A methionine with leucines and a valine nearby marked the helical centre of the site, a greasy patch bordered by strands and by a loop rich in glutamate and phenylalanine. The target was a low molecular weight protein-tyrosine-phosphatase from an uncultured Campylobacter species, and the starting design was a 78-residue minibinder with three helices. All structures and effects on binding described here came from calculation rather than experiment.

Target sequence: MRLLFVCHGNICRSPMAQSVMQNLIDQSGLSARVSVDSAATHADEIGSSPYYETQRLLKEQKVPLVAHRAVQVTPADYERYDLILCMDDENMRSLGRIFRGKDMAKVKFLLEFEEGNFADCDTLN

Starting design: MKKFSDKDLIEVLLLLANIKVNLGLPSSPKFQKKYEEKIKEKLKEYKDQSGDDEDKKIIKKLIKYLEKLEKLIEKASK

Here is the predicted structure of the unmutated complex.
């Protein structure tokens, strides 16, 4: 099962979710069954490391940061991932454009990330 | 083998990850307790449906992880 976390810039929410999920996968012995990546809907931050606030929060939670540099979602990613998890309505609309003509059933909101809740990180990207 | 699919597993993993991601946020204790109850219901459902020994081992590890999160939530909600 391949998971993709998506946010606007891939430096705040999606790298955080990636690191948390990877830690859970490792602690549960599931790395043979589940893999996780993250990507952006936009190109603003391609090549950037996760934002310092993201790194600080992961350190506070004692979750290892996954080494990752921001990348943008491509149309080919639709076939590469079994489940795609985005953070807000803007992400969902952007993915609808990138995956135009595809069934969006595999694209879902992460349960706690509705519009406006984490504006500081999402606003930066 | 019964229908404890990879999708069922991922749903539980996502719920557990949501708790962990949100532990450092304002209102975290109230928010985390709501999710803890939801995860308990899902893990019980998956445990009852599981017929595979490997799946049972994984469910046990996920239950232990949830118990660890419960202790963190309790400490945070003093």

The binder's first helix laid Ile10, Leu13 and Leu14 across the patch, the latter two meeting the target's Met21. Its second helix reached target Glu112, and its third ran past target Leu24, Ser28 and Leu30. Each round altered the working design, meaning the best one found up to that point.

## Round 1: Position 31

The first change was phenylalanine 31 to methionine, in the binder's second helix, where the ring had rested against target Glu112. It was predicted to be deleterious. The variant could not be placed reliably on the target, so the idea that a rigid ring supported this edge better than a flexible chain remained an inference.

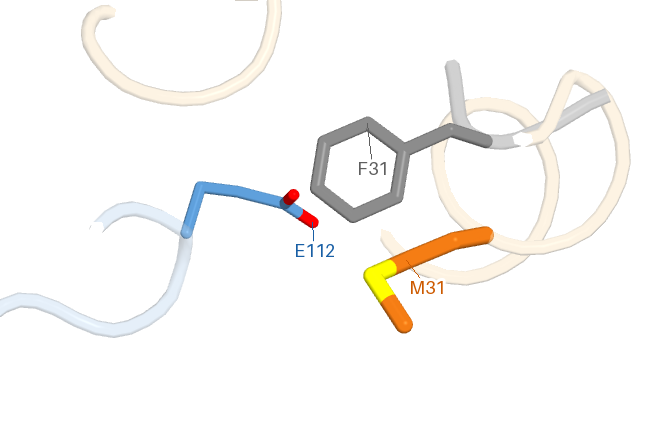
Phenylalanine 31 to methionine, with the old side chain gray, the new one orange and target Glu112 blue. Dashes in these pictures mark polar contacts in a single prediction; some don't hold up in repeat predictions, and the text doesn't count them.

## Round 2: Position 23

In the loop after the binder's first helix, Leu23 lay against target Gln61. Changing leucine 23 to arginine was predicted to be severely damaging. No dependable bound arrangement emerged, though a long, charged side chain may have been hard to accommodate where leucine had packed.

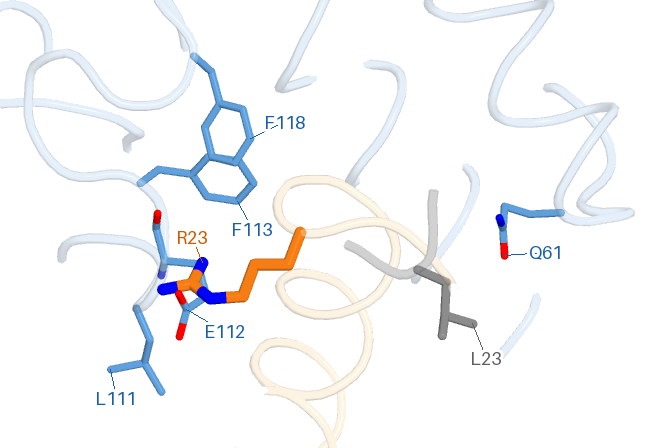
Leucine 23 to arginine, with the variant overlaid on the earlier pose, near target Gln61, Leu111, Phe113 and Phe118.

## Round 3: Position 38

Lysine 38 to arginine altered a second-helix residue with no consistent target contact. The change was predicted to be neutral and was not kept. Arginine only grazed target Phe113, and exchanging one positive charge for another at the margin apparently added little.

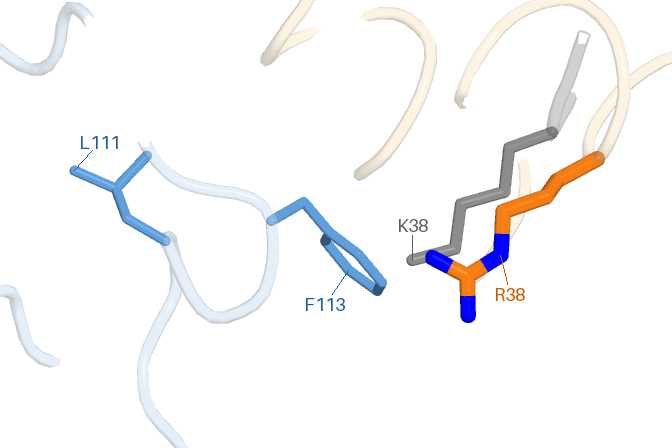
Lysine 38 to arginine beside target Leu111 and Phe113.

## Round 4: Position 18

Asparagine 18 to serine shortened a first-helix side chain that touched target Leu110. The modelled interaction got weaker, and the binder's placement became uncertain. Serine may have been too small to maintain the packing.

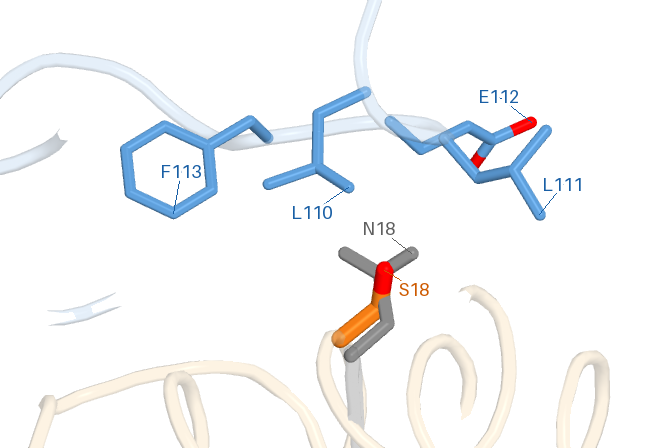
Asparagine 18 to serine beside target residues Leu110 through Phe113.

## Round 5: Position 31 again

Phenylalanine 31 to glutamine put an amide in place of the ring lying on target Glu112. This was predicted to be harmful, and the starting sequence remained the working design. There was no trustworthy complex to inspect, but glutamine, like methionine, may have given up the ring's packing without supplying anything in return.

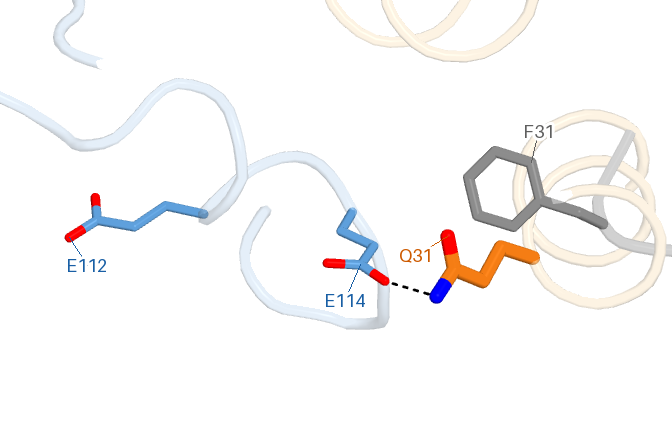
Phenylalanine 31 to glutamine near target Glu112 and Glu114.

## Round 6: Position 20

At the end of the binder's first helix, Lys20 touched target Val20, Gln61 and Val63 and hydrogen-bonded to the backbone of Gln61. With the change of lysine 20 to glutamine, the modelled interaction got much stronger, and the variant became the working design.

Glutamine kept the contact with target Val20 and hydrogen-bonded to Gln61 through both its side chain and its backbone. In the third helix, binder Tyr65 and Lys68 gained hydrogen bonds to target Asn23 and Gln27, respectively. A neutral amide probably suited this partly greasy spot because it could pair with Gln61 without the cost of shielding a charge from water.

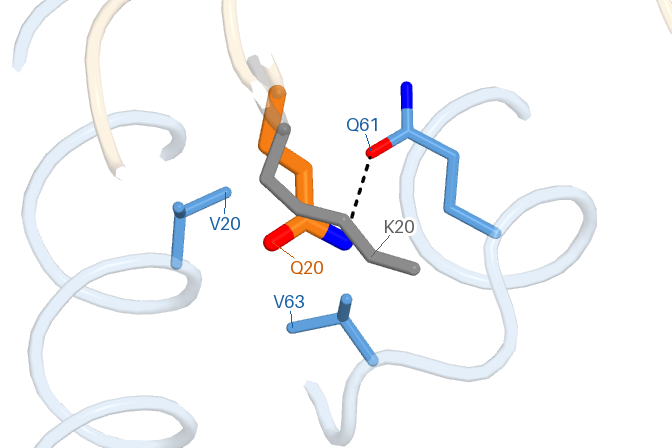
Lysine 20 to glutamine among target Val20, Gln61 and Val63.

## Round 7: Position 62

Leucine 62 to asparagine replaced a third-helix residue that only brushed target Ser28. It was predicted to be strongly deleterious. Asparagine formed a hydrogen bond to Ser28 and binder Leu13 reached target Ile25, but binder Leu13, Lys61 and Lys68 lost their respective contacts with target Leu30, Ser28 and Gln27. The leucine's hydrophobic bulk may have held the binder's helices in position.

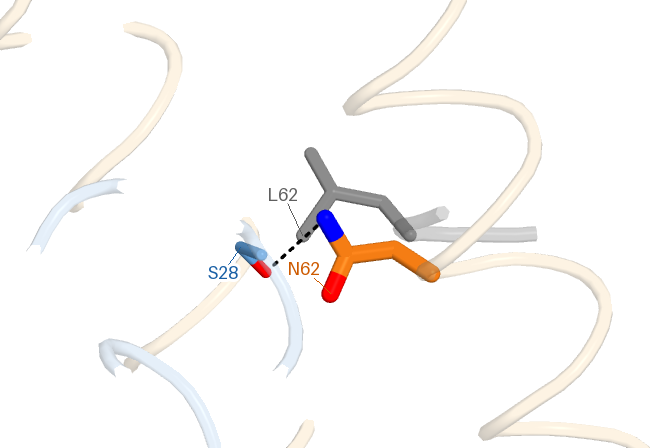
Leucine 62 to asparagine next to target Ser28.

## Round 8: Position 15

In the working design, Leu15 of the binder's first helix had no stable partner on the target. On changing leucine 15 to lysine, the modelled interaction got weaker. The lysine lay against target Phe113, and binder Tyr35 gained a hydrogen bond to that residue's backbone, so the contacts did not explain the decline.

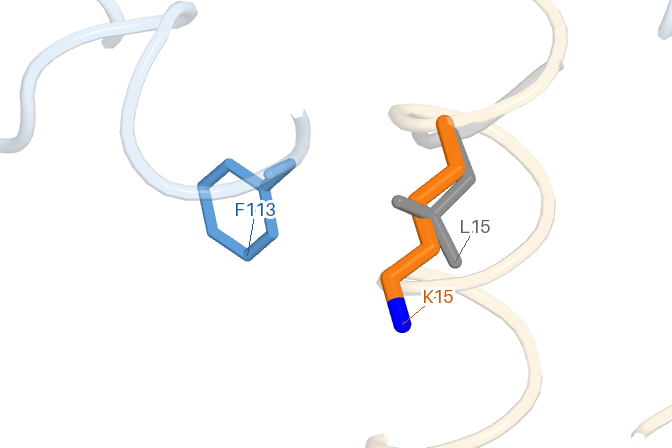
Leucine 15 to lysine next to target Phe113.

## Round 9: Position 62 again

Leucine 62 to tyrosine placed a ring where the leucine had skimmed target Ser28. The change was predicted to be tolerated, with no advantage, and was not retained. Tyrosine settled against target Ser28 and Leu30, while gains and losses elsewhere appeared to cancel. The contrast with asparagine suggested that this position needed a large, mostly nonpolar side chain but allowed different shapes.

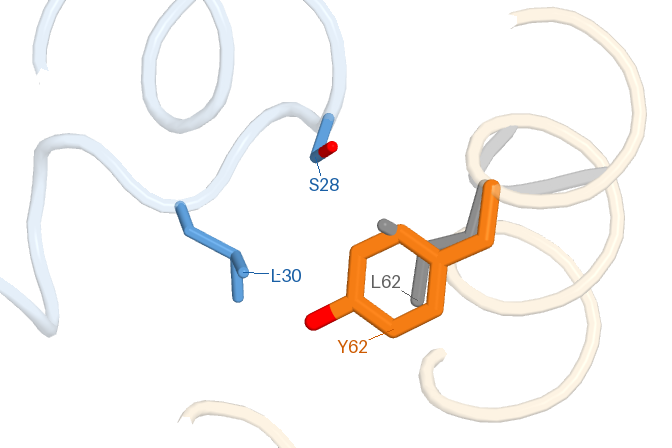
Leucine 62 to tyrosine with target Ser28 and Leu30.

## Round 10: Positions 5 and 18

Serine 5 to tryptophan was combined with asparagine 18 to methionine. The serine, in the binder's opening loop, had no lasting contact, while the asparagine by then touched target Leu110 and Leu111. The pair was predicted to be neutral and was set aside.

Tryptophan scarcely reached target Arg33, whose salt bridge passed from binder Asp6 to Asp55. Methionine met the same leucines as asparagine had, so the extra bulk seemed to find little new surface.

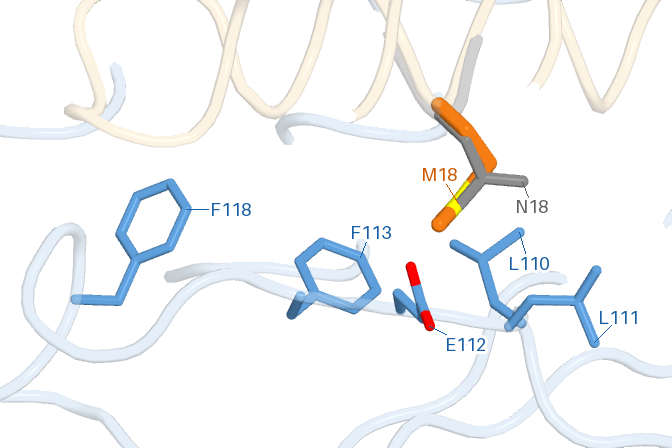
Asparagine 18 to methionine near target Leu110, Leu111, Phe113 and Phe118.

## Round 11: Position 20 again

Glutamine 20 to serine shortened the binder residue that leaned on target Val20 and hydrogen-bonded to Gln61. This was predicted to be damaging. Serine preserved the packing and the backbone hydrogen bond but lost the side-chain bond, which suggested that glutamine's reach mattered as well as its lack of charge.

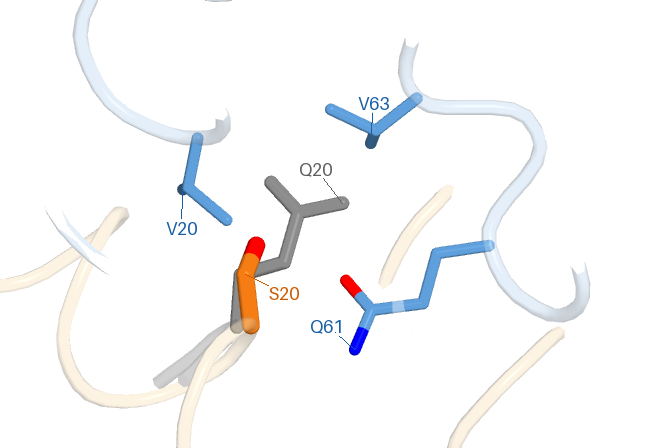
Glutamine 20 to serine among target Val20, Gln61 and Val63.

## Round 12: Positions 31 and 34

Phenylalanine 31 to lysine and lysine 34 to glutamate were made together in the second helix. The ring now made only glancing contact with target Glu114, and binder Lys34 had no regular partner. The combination was predicted to be harmless but brought no gain, so the working design stood.

The new Lys31 formed a salt bridge with target Glu112, perhaps compensating for the ring as methionine and glutamine had not. However, the second change and the different working design prevented a clean comparison.

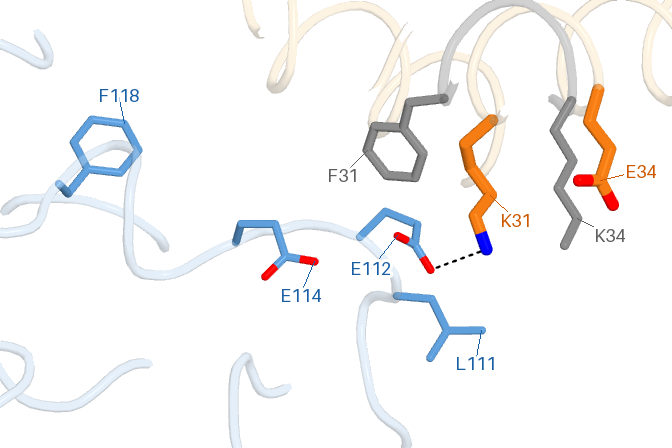
Phenylalanine 31 to lysine and lysine 34 to glutamate, with target Leu111, Glu112, Glu114 and Phe118.

## Round 13: Positions 15 and 16

This round paired leucine 15 to tyrosine with leucine 16 to valine. Of the two first-helix leucines, only Leu16 held a steady contact, with target Leu24. The modelled interaction got weaker.

The binder shifted, with tyrosine meeting target Phe113 and valine still on Leu24, and binder Lys68 lost its hydrogen bond to target Gln27. Valine is shorter than leucine and less favorable in a helix, but either change could have been responsible.

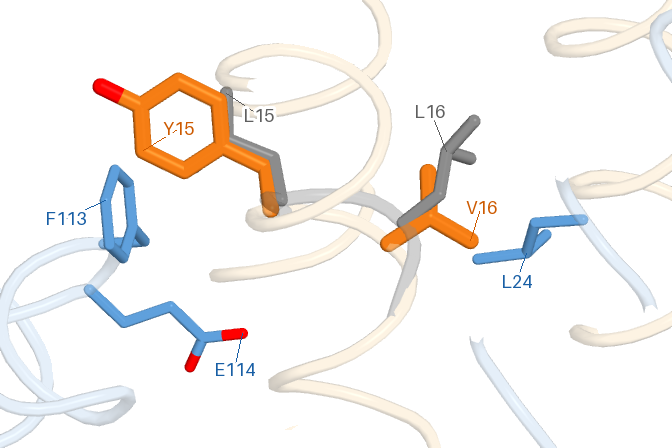
Leucine 15 to tyrosine and leucine 16 to valine, with target Leu24, Phe113 and Glu114.

## Round 14: Position 14

Leucine 14 to serine altered a first-helix residue nestled among target Phe5, Met21 and Leu85. It was predicted to be harmful. Serine touched target Phe113 instead, probably leaving the hydrophobic recess unfilled.

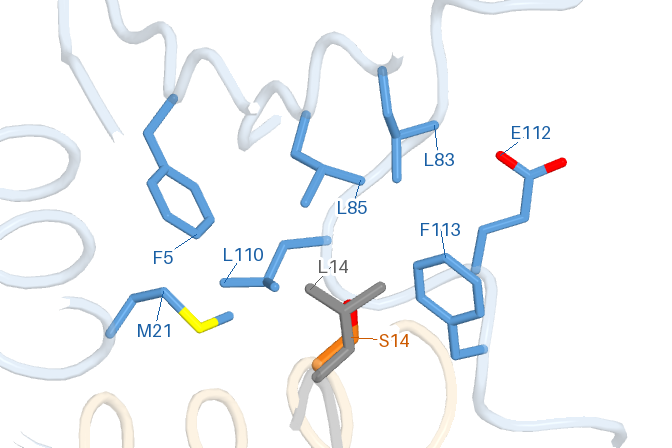
Leucine 14 to serine with target residues including Phe5, Met21, Leu85 and Phe113.

## Round 15: Positions 10 and 18

Isoleucine 10 to valine came together with asparagine 18 to threonine, both in the first helix. The isoleucine had covered target Met1, Leu3 and Val34, and the asparagine had met target Leu110 and Leu111. The pair was predicted to be beneficial, and both changes entered the working design.

Valine kept the same strand contacts, while threonine lay against target Glu112. Binder Asp55 gained a salt bridge to target Arg33, and binder Asp6 and Leu62 closed onto target Met1 and Ser28, although binder Leu9 left target Leu30. The binder may have seated more snugly, but neither change was tested alone.

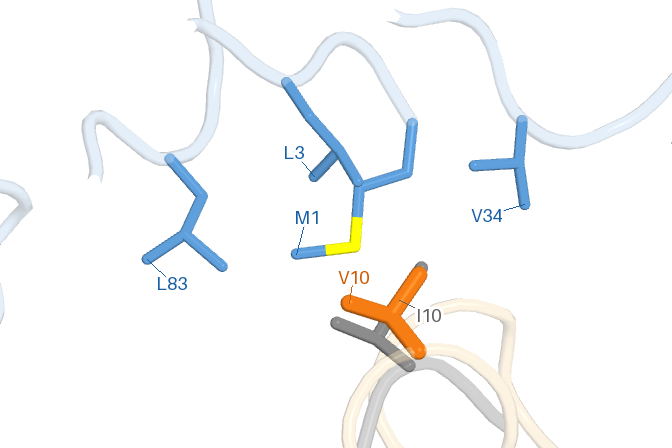
Isoleucine 10 to valine among target Met1, Leu3, Val34 and Leu83.

## Round 16: Position 16

Leucine 16 to aspartate introduced a negative charge where the first helix rested on target Leu24. This was predicted to be highly damaging, and no reliable placement was found. A carboxylate would be expected to pay heavily for losing water beside a leucine, and aspartate may also have destabilized the helix.

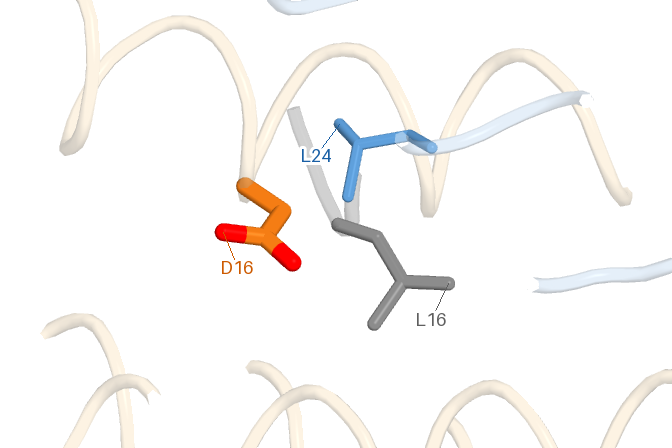
Leucine 16 to aspartate next to target Leu24.

## Round 17: Position 22

In the loop after the first helix, binder Asn22 touched target Phe113 and hydrogen-bonded to the backbones of target Glu112 and Glu114. Changing asparagine 22 to proline was predicted to be advantageous, and it was kept.

Proline gave up those bonds and met target Met16 as the binder shifted. Among other rearrangements, binder Leu9 regained target Leu30, binder Glu11 reached target Phe113, and binder Thr18 left target Glu112. Proline's ring may have stiffened the loop while offering a nonpolar surface to the methionine.

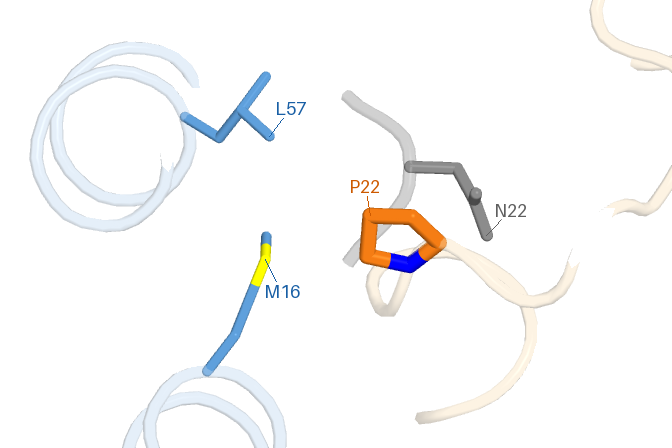
Asparagine 22 to proline, with the old binder overlaid on the new pose, near target Met16 and Leu57.

## The resulting design

The design from round 17 was the best overall, with a modelled interaction much stronger than at the start. It carried isoleucine 10 to valine, asparagine 18 to threonine, lysine 20 to glutamine and asparagine 22 to proline.

Final design: MKKFSDKDLVEVLLLLATIQVPLGLPSSPKFQKKYEEKIKEKLKEYKDQSGDDEDKKIIKKLIKYLEKLEKLIEKASK

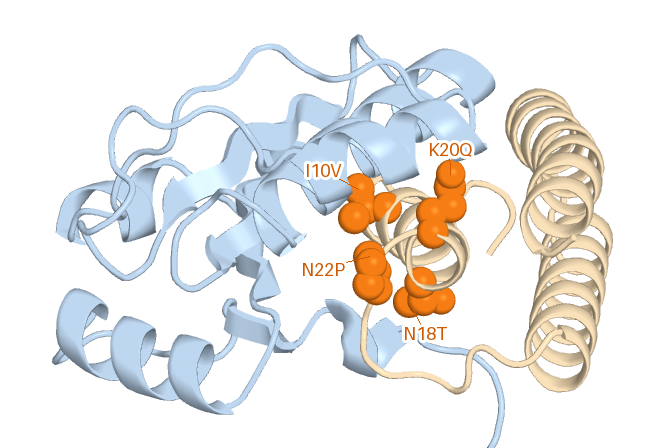
The final complex, with the target pale blue, the binder pale orange and side chains that differ from the start as orange spheres.

The predictions favored a hydrophobic face on the binder's first helix: Val10 on the target's strands, Leu13 and Leu14 around target Met21, and Leu16 on target Leu24. At the end of that face they favored glutamine at binder position 20, neutral and long enough to hydrogen-bond with target Gln61, and proline at 22 beside target Met16. Binder position 62 accepted leucine or tyrosine. Position 18 accepted threonine or methionine, and 31 accepted lysine in place of phenylalanine, though each was seen only alongside another change.

The predictions most strongly disfavored aspartate at binder position 16, arginine at 23 and asparagine at 62, all charged or polar replacements for leucine. They also went against serine at 14, 18 or 20, lysine at 15, and methionine or glutamine at 31. Overall, they favored keeping the nonpolar packing intact and placing polar groups at its rim, within reach of a partner.